Mutating a nanobody against citrate lyase acyl carrier protein

The target was a bacterial citrate lyase acyl carrier protein: MKINQPAVAGTLESGDVMIRIAPLDTQDIDLQINSSVEKQFGDAIRTTILDVLARYNVRGVQLNVDDKGALDCILRARLEALLARASGIPALPWEDCQ

The starting nanobody, numbered sequentially along its chain: DVQLVESGGGLVNPGGSLRLSCAASGRTISDYNVGWFRQAPGKEREFVVAITGGSRGNDAVSLEGRFTISRDNAKNTVYLQINSLRPEDTAVYYCASQRPDDSWIRFRAGAFDYWGQGTLVTVSS

Predicted complex (target, then binder):
Amino acid sequence: MKINQPAVAGTLESGDVMIRIAPLDTQDIDLQINSSVEKQFGDAIRTTILDVLARYNVRGVQLNVDDKGALDCILRARLEALLARASGIPALPWEDCQ
Amino acid sequence: DVQLVESGGGLVNPGGSLRLSCAASGRTISDYNVGWFRQAPGKEREFVVAITGGSRGNDAVSLEGRFTISRDNAKNTVYLQINSLRPEDTAVYYCASQRPDDSWIRFRAGAFDYWGQGTLVTVSS
Repeated sequence: MKINQPAVAGTLESGDVMIRIAPLDTQDIDLQINSSVEKQFGDAIRTTILDVLARYNVRGVQLNVDDKGALDCILRARLEALLARASGIPALPWEDCQ
Repeated sequence: DVQLVESGGGLVNPGGSLRLSCAASGRTISDYNVGWFRQAPGKEREFVVAITGGSRGNDAVSLEGRFTISRDNAKNTVYLQINSLRPEDTAVYYCASQRPDDSWIRFRAGAFDYWGQGTLVTVSS
């Protein structure tokens, strides 16, 4: 999946996550995570983000993640919507949030 | 300081496979994020694949699905498996490590502190 344009998804509300994406000119990955609960959940957030990036073969991106306590399924949903917007793909496979 | 030594490079035919090794000494490799980079003649060093380290690390990200990274903690070694080799894969491949960070993941050459000497992979007909 090629990232062609910047995009934003989510909010800074409690229980949500805001994610910003921008393309890079290189194949590098630059990820910054700011979480209100990062000490306990920071590793889970990182794992989810890297899993989604690997699943869709995303490359050459800068991501900024501002987490306000989002559940894993919310984080995945926001990130997949963001990737769809930034790549011009109309829809990605969705996952249930239970 | 961790010392890294790459091996396993060589001459291979297109469509073949190769496994590169990155043996670490001086430190436990699983405490670091480890990445593989490559540099073709006249080009900049390019990110290929990385695996996270530290007490909670074991996530991998690759440029393409034909690049697979794994870690053997007993041998203190990281491996790069390259499948479906192409002539454009010809490069010197470097193993590199960086300390994990709770807030940042930066898989770019400038963010890695320790580098091996490189191992040459040549893909030719």

Every structure and binding outcome here was computed, not measured.

1. The model said R56L with R108G greatly weakened the interface. Arg56, in the nanobody's CDR2 loop, had formed a salt bridge with the target's Asp43, while Arg108 in CDR3 lay against the target's Asp28. The variant could not be placed reliably. Removing positive charges beside acidic residues may have hurt, as may glycine's flexibility.

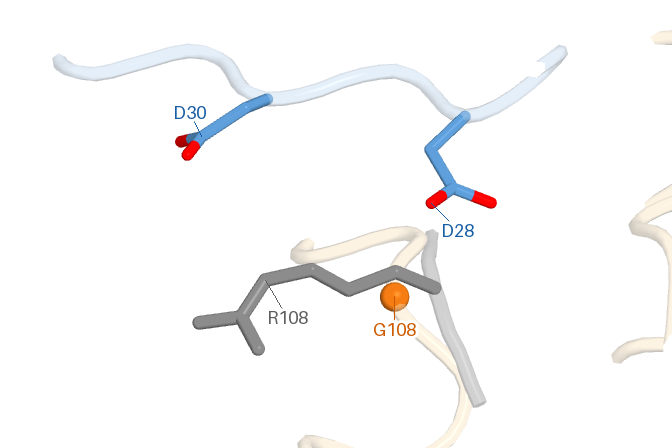
R108G near the target's Asp28 and Asp30, overlaid on the earlier pose, with the old side chain gray, the new one orange and target residues blue. These views use one predicted model apiece and draw its polar contacts as dashes; only those that persist from model to model count as bonds in the text.

2. Swapped into the starting design, S103K, I105M and R106K impaired predicted binding. In CDR3, Ser103 and Ile105 had made backbone hydrogen bonds to the target's Ile33 and Leu31, as neighboring strands do in a sheet, and Arg106 had a salt bridge to its Asp30. No dependable pose emerged. Lysine kept the charge at 106, but the long, flexible replacements may have suited this pairing poorly.

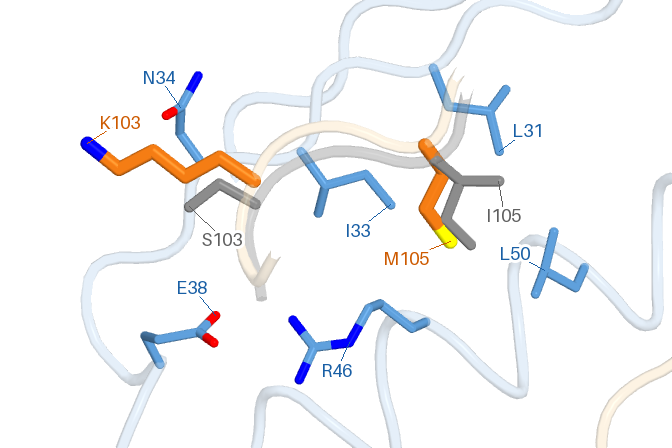
I105M and S103K with the target's Leu31, Ile33, Glu38 and Arg46.

3. With S103N and R108A, the binder was expected to bind more tightly, and this variant became the current lead. Asn103 kept the backbone pairing with the target's Ile33 and added hydrogen bonds to that residue's backbone and to Glu38. An amide reaches farther than serine's hydroxyl, which plausibly helped. Ala108 still touched the target's Asp28, and the binder's Trp104 gained a hydrogen bond to Asp30. Neither mutation was tested alone, but arginine was evidently dispensable at 108.

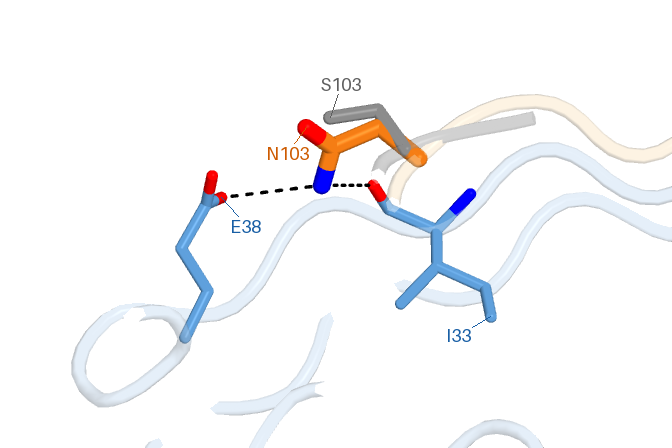
S103N beside the target's Ile33 and Glu38.

4. Incorporating D59S, I105F and F107W was predicted to reduce affinity sharply. Asp59 in CDR2 had hydrogen-bonded to Thr47 on the target's helix and rested against its Leu50. Ile105 and Phe107 had met the target's Leu31 and Ile29 through both backbone and side chain. The model found no convincing arrangement, perhaps because larger rings crowded the strand or serine fell short of the helix.

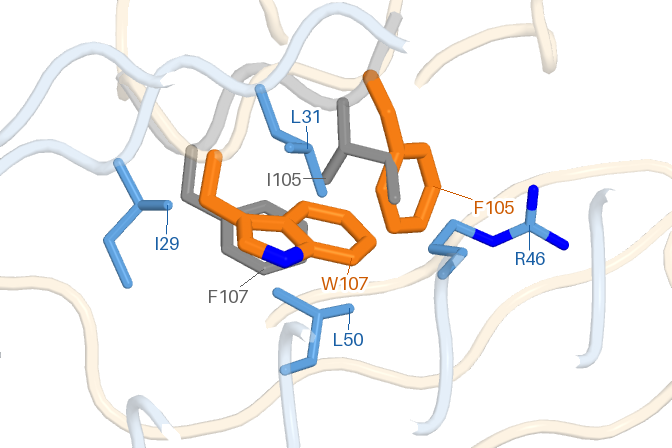
I105F and F107W among the target's Ile29, Leu31, Arg46 and Leu50.

5. According to the model, D102E with A108Q left the interface much weaker. In the current lead, Asp102 of CDR3 formed a salt bridge with the target's Arg46 but also sat near its negatively charged Asp43. Glutamate preserved that conflict on a longer side chain, while glutamine added bulk by the target's Asp28. With no trustworthy pose, the cause stayed open.

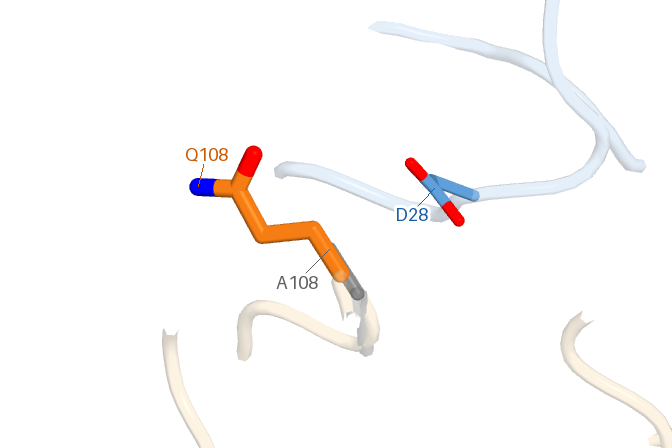
A108Q beside the target's Asp28, overlaid on the earlier pose.

6. Introduced into the current lead, G57D, F107Y and A108W severely impaired predicted binding. Gly57 in CDR2 had only grazed the target's Arg46, while Phe107 and Ala108 lay along its Ile29 and Asp28. The complex could not be modeled with confidence. All three side chains grew, so crowding was one possibility, and losing glycine may also have strained CDR2.

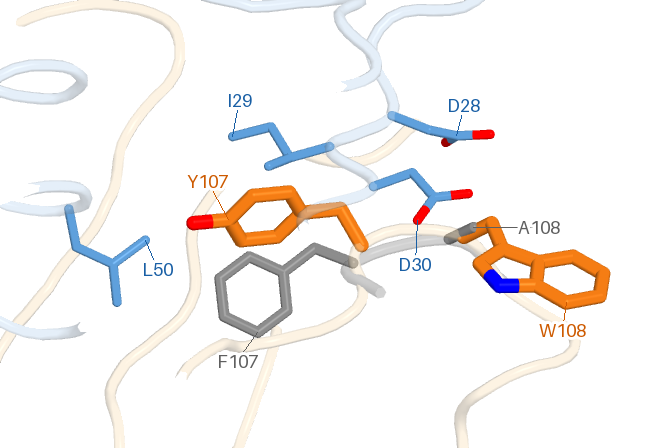
F107Y and A108W near the target's Asp28, Ile29, Asp30 and Leu50, overlaid on the earlier pose.

7. With R56Y, N103D and F107G, the binder was expected to bind far less tightly, and its position became uncertain. Arg56 had been touching the target's Asp43. Aspartate at 103 replaced the amide that bonded to the target's Glu38 with a charge likely to repel it, and glycine at 107 removed the ring covering the target's Ile29. Either change could have been costly.

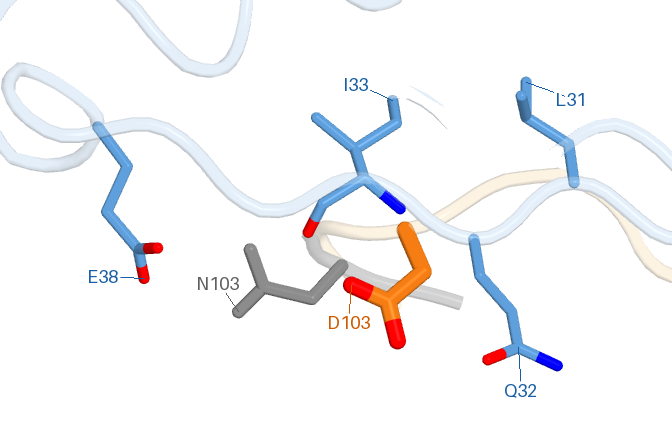
N103D near the target's Ile33 and Glu38, overlaid on the earlier pose.

8. Incorporating S55G, D102S and I105V boosted predicted affinity, and all three were carried forward. Ser102 gave up the salt bridge to the target's Arg46, but it hydrogen-bonded to Asp43 and settled against Gly42. Turning a likely repulsion into a hydrogen bond offered the clearest explanation, though the mutation was not isolated. Val105 kept isoleucine's contacts with the target's Leu31 and Arg46. Position 55 in CDR2 made no consistent contact before or after, and the binder's Arg56 lost its contact with Asp43.

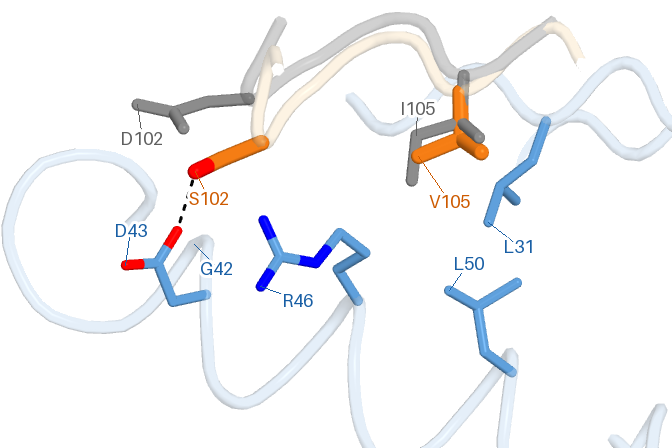
I105V and D102S with the target's Leu31, Gly42, Asp43 and Arg46.

9. The model said T52K, S102G and F107I weakened the interface substantially. Thr52 in CDR2 had brushed the target's Arg46 and Leu50, so lysine probably brought like charges together. Glycine removed the hydroxyl that bonded to the target's Asp43, and isoleucine replaced the flat ring against its Ile29. No reliable pose was available to separate these effects.

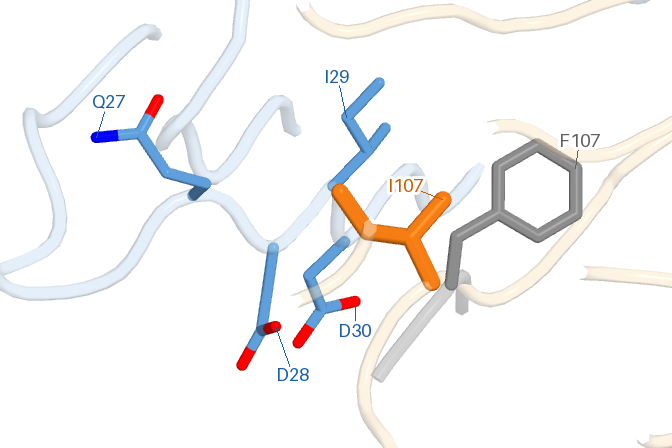
F107I near the target's Gln27, Asp28, Ile29 and Asp30, overlaid on the earlier pose.

10. Swapped into the current lead, W104R and R106W greatly impaired predicted binding. Trp104 had hydrogen-bonded to the target's Asp30, which Arg106 also touched. The loop still contained both side chain types, yet the model could not settle on a placement. Order probably mattered because neighboring side chains on a strand point in opposite directions.

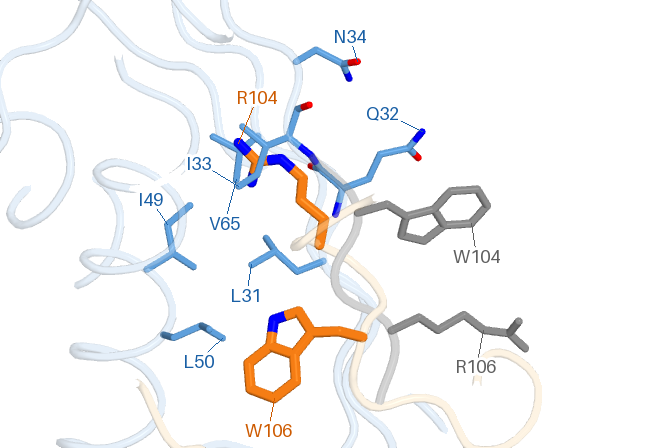
W104R and R106W near the target's Leu31, Gln32, Ile33 and Leu50, overlaid on the earlier pose.

11. With S102Q, V105A and R106H, the binder was expected to bind much less tightly, and no credible pose was found. Glutamine may have been too long for serine's spot by the target's Gly42 and Asp43. Alanine offered less surface to its Leu31 and Arg46, and histidine, usually neutral, was a less natural partner than arginine for its Asp30.

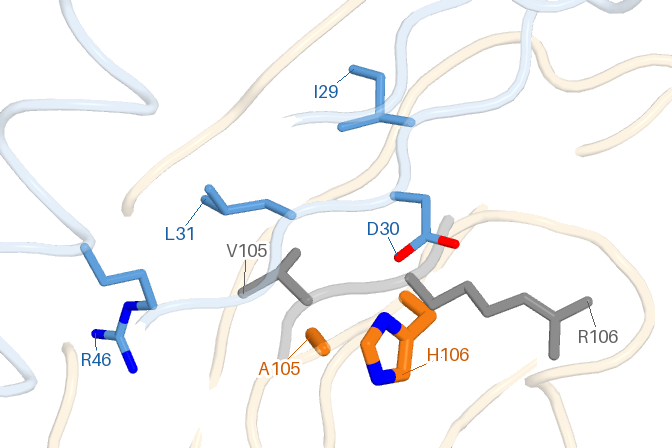
R106H and V105A with the target's Ile29, Asp30, Leu31 and Arg46, overlaid on the earlier pose.

12. Incorporating G57L and N103E was predicted to cut affinity steeply. Leucine added bulk where Gly57 had just reached the target's Arg46, and glutamate put an acid where Asn103 had bonded to the target's Glu38. The pose was unresolved. Charge repulsion fitted both this variant and variant 7, although each carried other mutations.

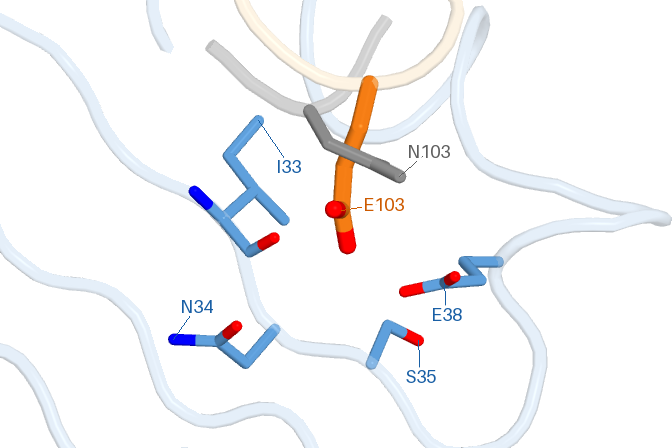
N103E near the target's Ile33, Asn34, Ser35 and Glu38, overlaid on the earlier pose.

13. The model said Q98I with V105I made the interface far weaker, leaving no dependable placement. Gln98 in CDR3 had no regular contact with the target, and isoleucine at 105 had fitted against the target's Leu31 and Arg46 in earlier leads. The contacts did not explain this result. Gln98 may have helped shape the loop.

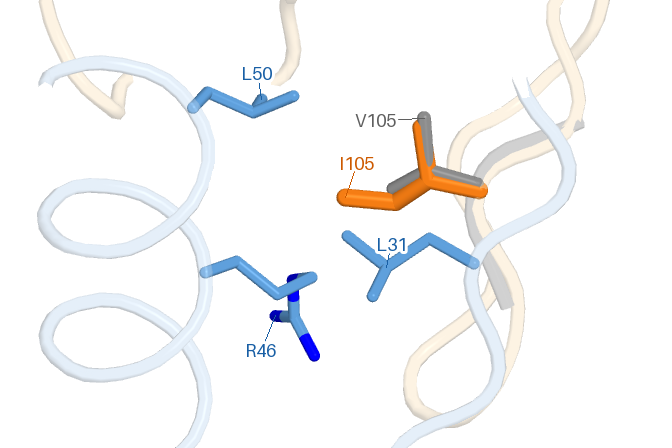
V105I among the target's Leu31, Arg46 and Leu50.

14. Added to the current lead, T52Y, D59E and G110E boosted predicted binding and were kept. Where threonine had only skimmed the target's Arg46, Tyr52 lay against it and formed a hydrogen bond, a familiar pairing of tyrosine with arginine. Glu59 retained what aspartate had in the preceding lead: a salt bridge to Arg46, a hydrogen bond to Thr47 and contact with Leu50. The binder's Ser102 traded its Gly42 contact for a hydrogen bond to Arg46, and its Asn103 nestled against Glu38. Glu110 in CDR3 brought a like charge near the target's Asp28, so it may have been merely tolerated.

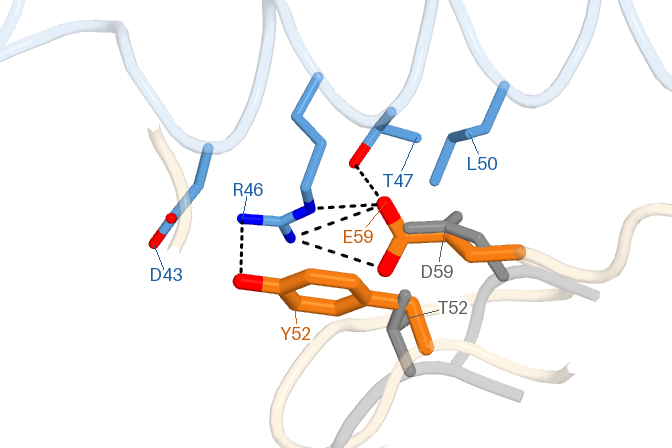
D59E and T52Y with the target's Asp43, Arg46, Thr47 and Leu50.

15. With R56Y, S102T and F107W, the binder was expected to bind far more weakly. Arg56 had by then only a glancing contact with the target's Thr47, while Ser102 bonded to its Asp43 and Arg46. Threonine kept the hydroxyl but added a methyl group, and tryptophan enlarged the ring by the target's Ile29. A tight fit could explain the result, but the pose was too uncertain to tell.

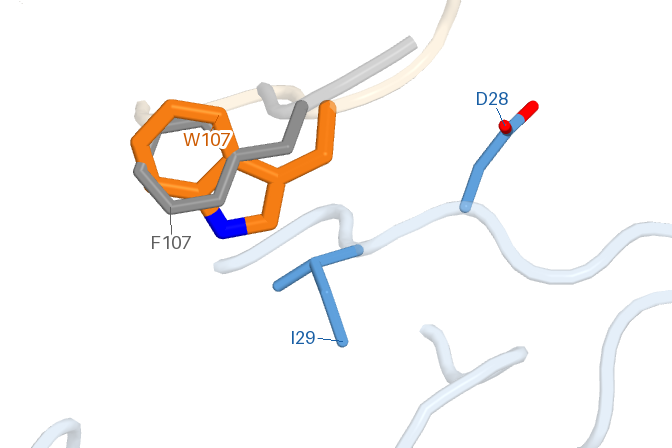
F107W beside the target's Asp28 and Ile29, overlaid on the earlier pose.

16. Incorporating Y52F, S102F and V105A was predicted to lower affinity greatly, and the model could not dock the variant reliably. Both phenylalanines removed hydroxyls from residues that had bonded to the target's Arg46, and the one at 102 also put a large nonpolar ring by its Asp43. Alanine again trimmed the side chain that met its Leu31.

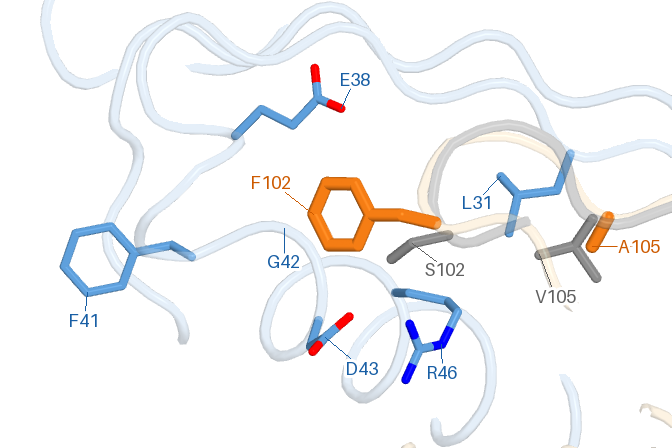
S102F and V105A with the target's Leu31, Gly42, Asp43 and Arg46, overlaid on the earlier pose.

17. The model said G55N, E59P and W104F weakened the interface considerably. Pro59 lost glutamate's bonds to the target's Arg46 and Thr47 and only brushed Leu50 and Asp51. Phe104, lacking tryptophan's ring nitrogen, lost the hydrogen bond to the target's Asp30 and moved from Gln32 to lie along Asp28, Ile29 and Asp30. Asn55 found no steady partner. The binder's Tyr52 also lost its bond to Arg46, and its framework lost contacts with the target's Gln27 and Arg59, suggesting that the whole nanobody had shifted.

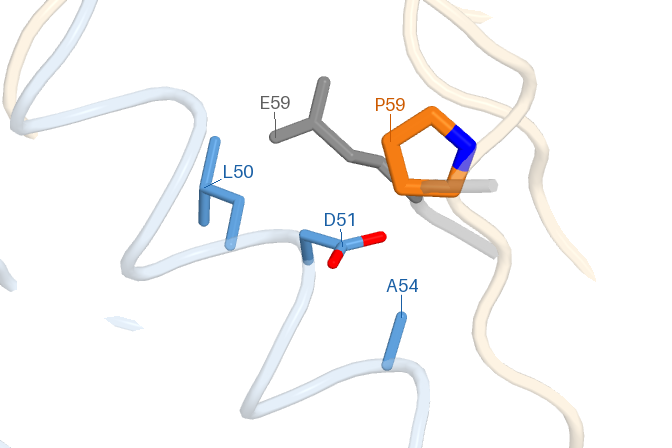
E59P near the target's Leu50, Asp51 and Ala54, with the old binder overlaid on the new pose.

Variant 14 was the best overall, carrying T52Y, S55G, D59E, D102S, S103N, I105V, R108A and G110E. It was predicted to bind far better than the starting design, with moderate confidence in the modeled interface.

Its sequence: DVQLVESGGGLVNPGGSLRLSCAASGRTISDYNVGWFRQAPGKEREFVVAIYGGGRGNEAVSLEGRFTISRDNAKNTVYLQINSLRPEDTAVYYCASQRPDSNWVRFAAEAFDYWGQGTLVTVSS

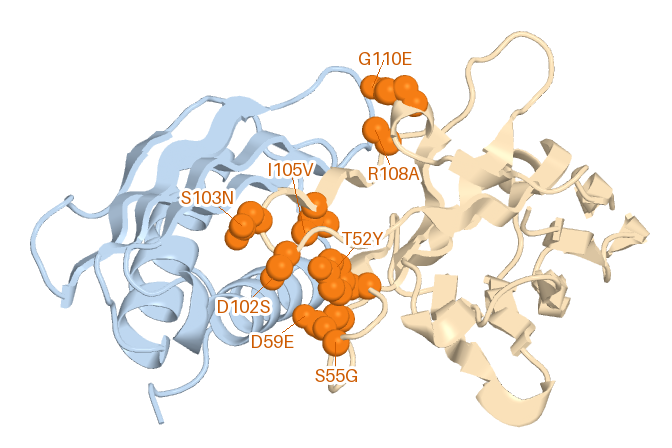
The final complex, with the target pale blue, the binder pale orange and side chains that differ from the start as orange spheres.

The predictions favored a binder that paired with the target's strand while gripping the neighboring helix. On the strand, binder positions 103, 105 and 107 made backbone bonds to Ile33, Leu31 and Ile29. The preferred side chains were a neutral amide at 103 for the target's Glu38, tryptophan at 104 for Asp30 and Gln32, valine or isoleucine at 105 for Leu31, and phenylalanine at 107 for Ile29. Alanine sufficed at 108.

On the helix, the target's Arg46 was the hub. The favored partners were tyrosine at binder position 52, an acid at 59 that also reached Thr47, and a small, neutral serine at 102 that also bonded to Asp43. In the framework, the binder's Val61 covered the target's Ile29 and Leu50, while its Glu46, Phe47 and Leu63 met Gln27.

The predictions disfavored variants with charge at 103, anything larger than serine in its place at 102, lysine at 52, proline at 59, alanine or bulkier residues than isoleucine at 105, and replacements for Gly57, Trp104, Arg106 or Phe107. Because every variant combined mutations, these were patterns across designs, and no single mutation's effect was established.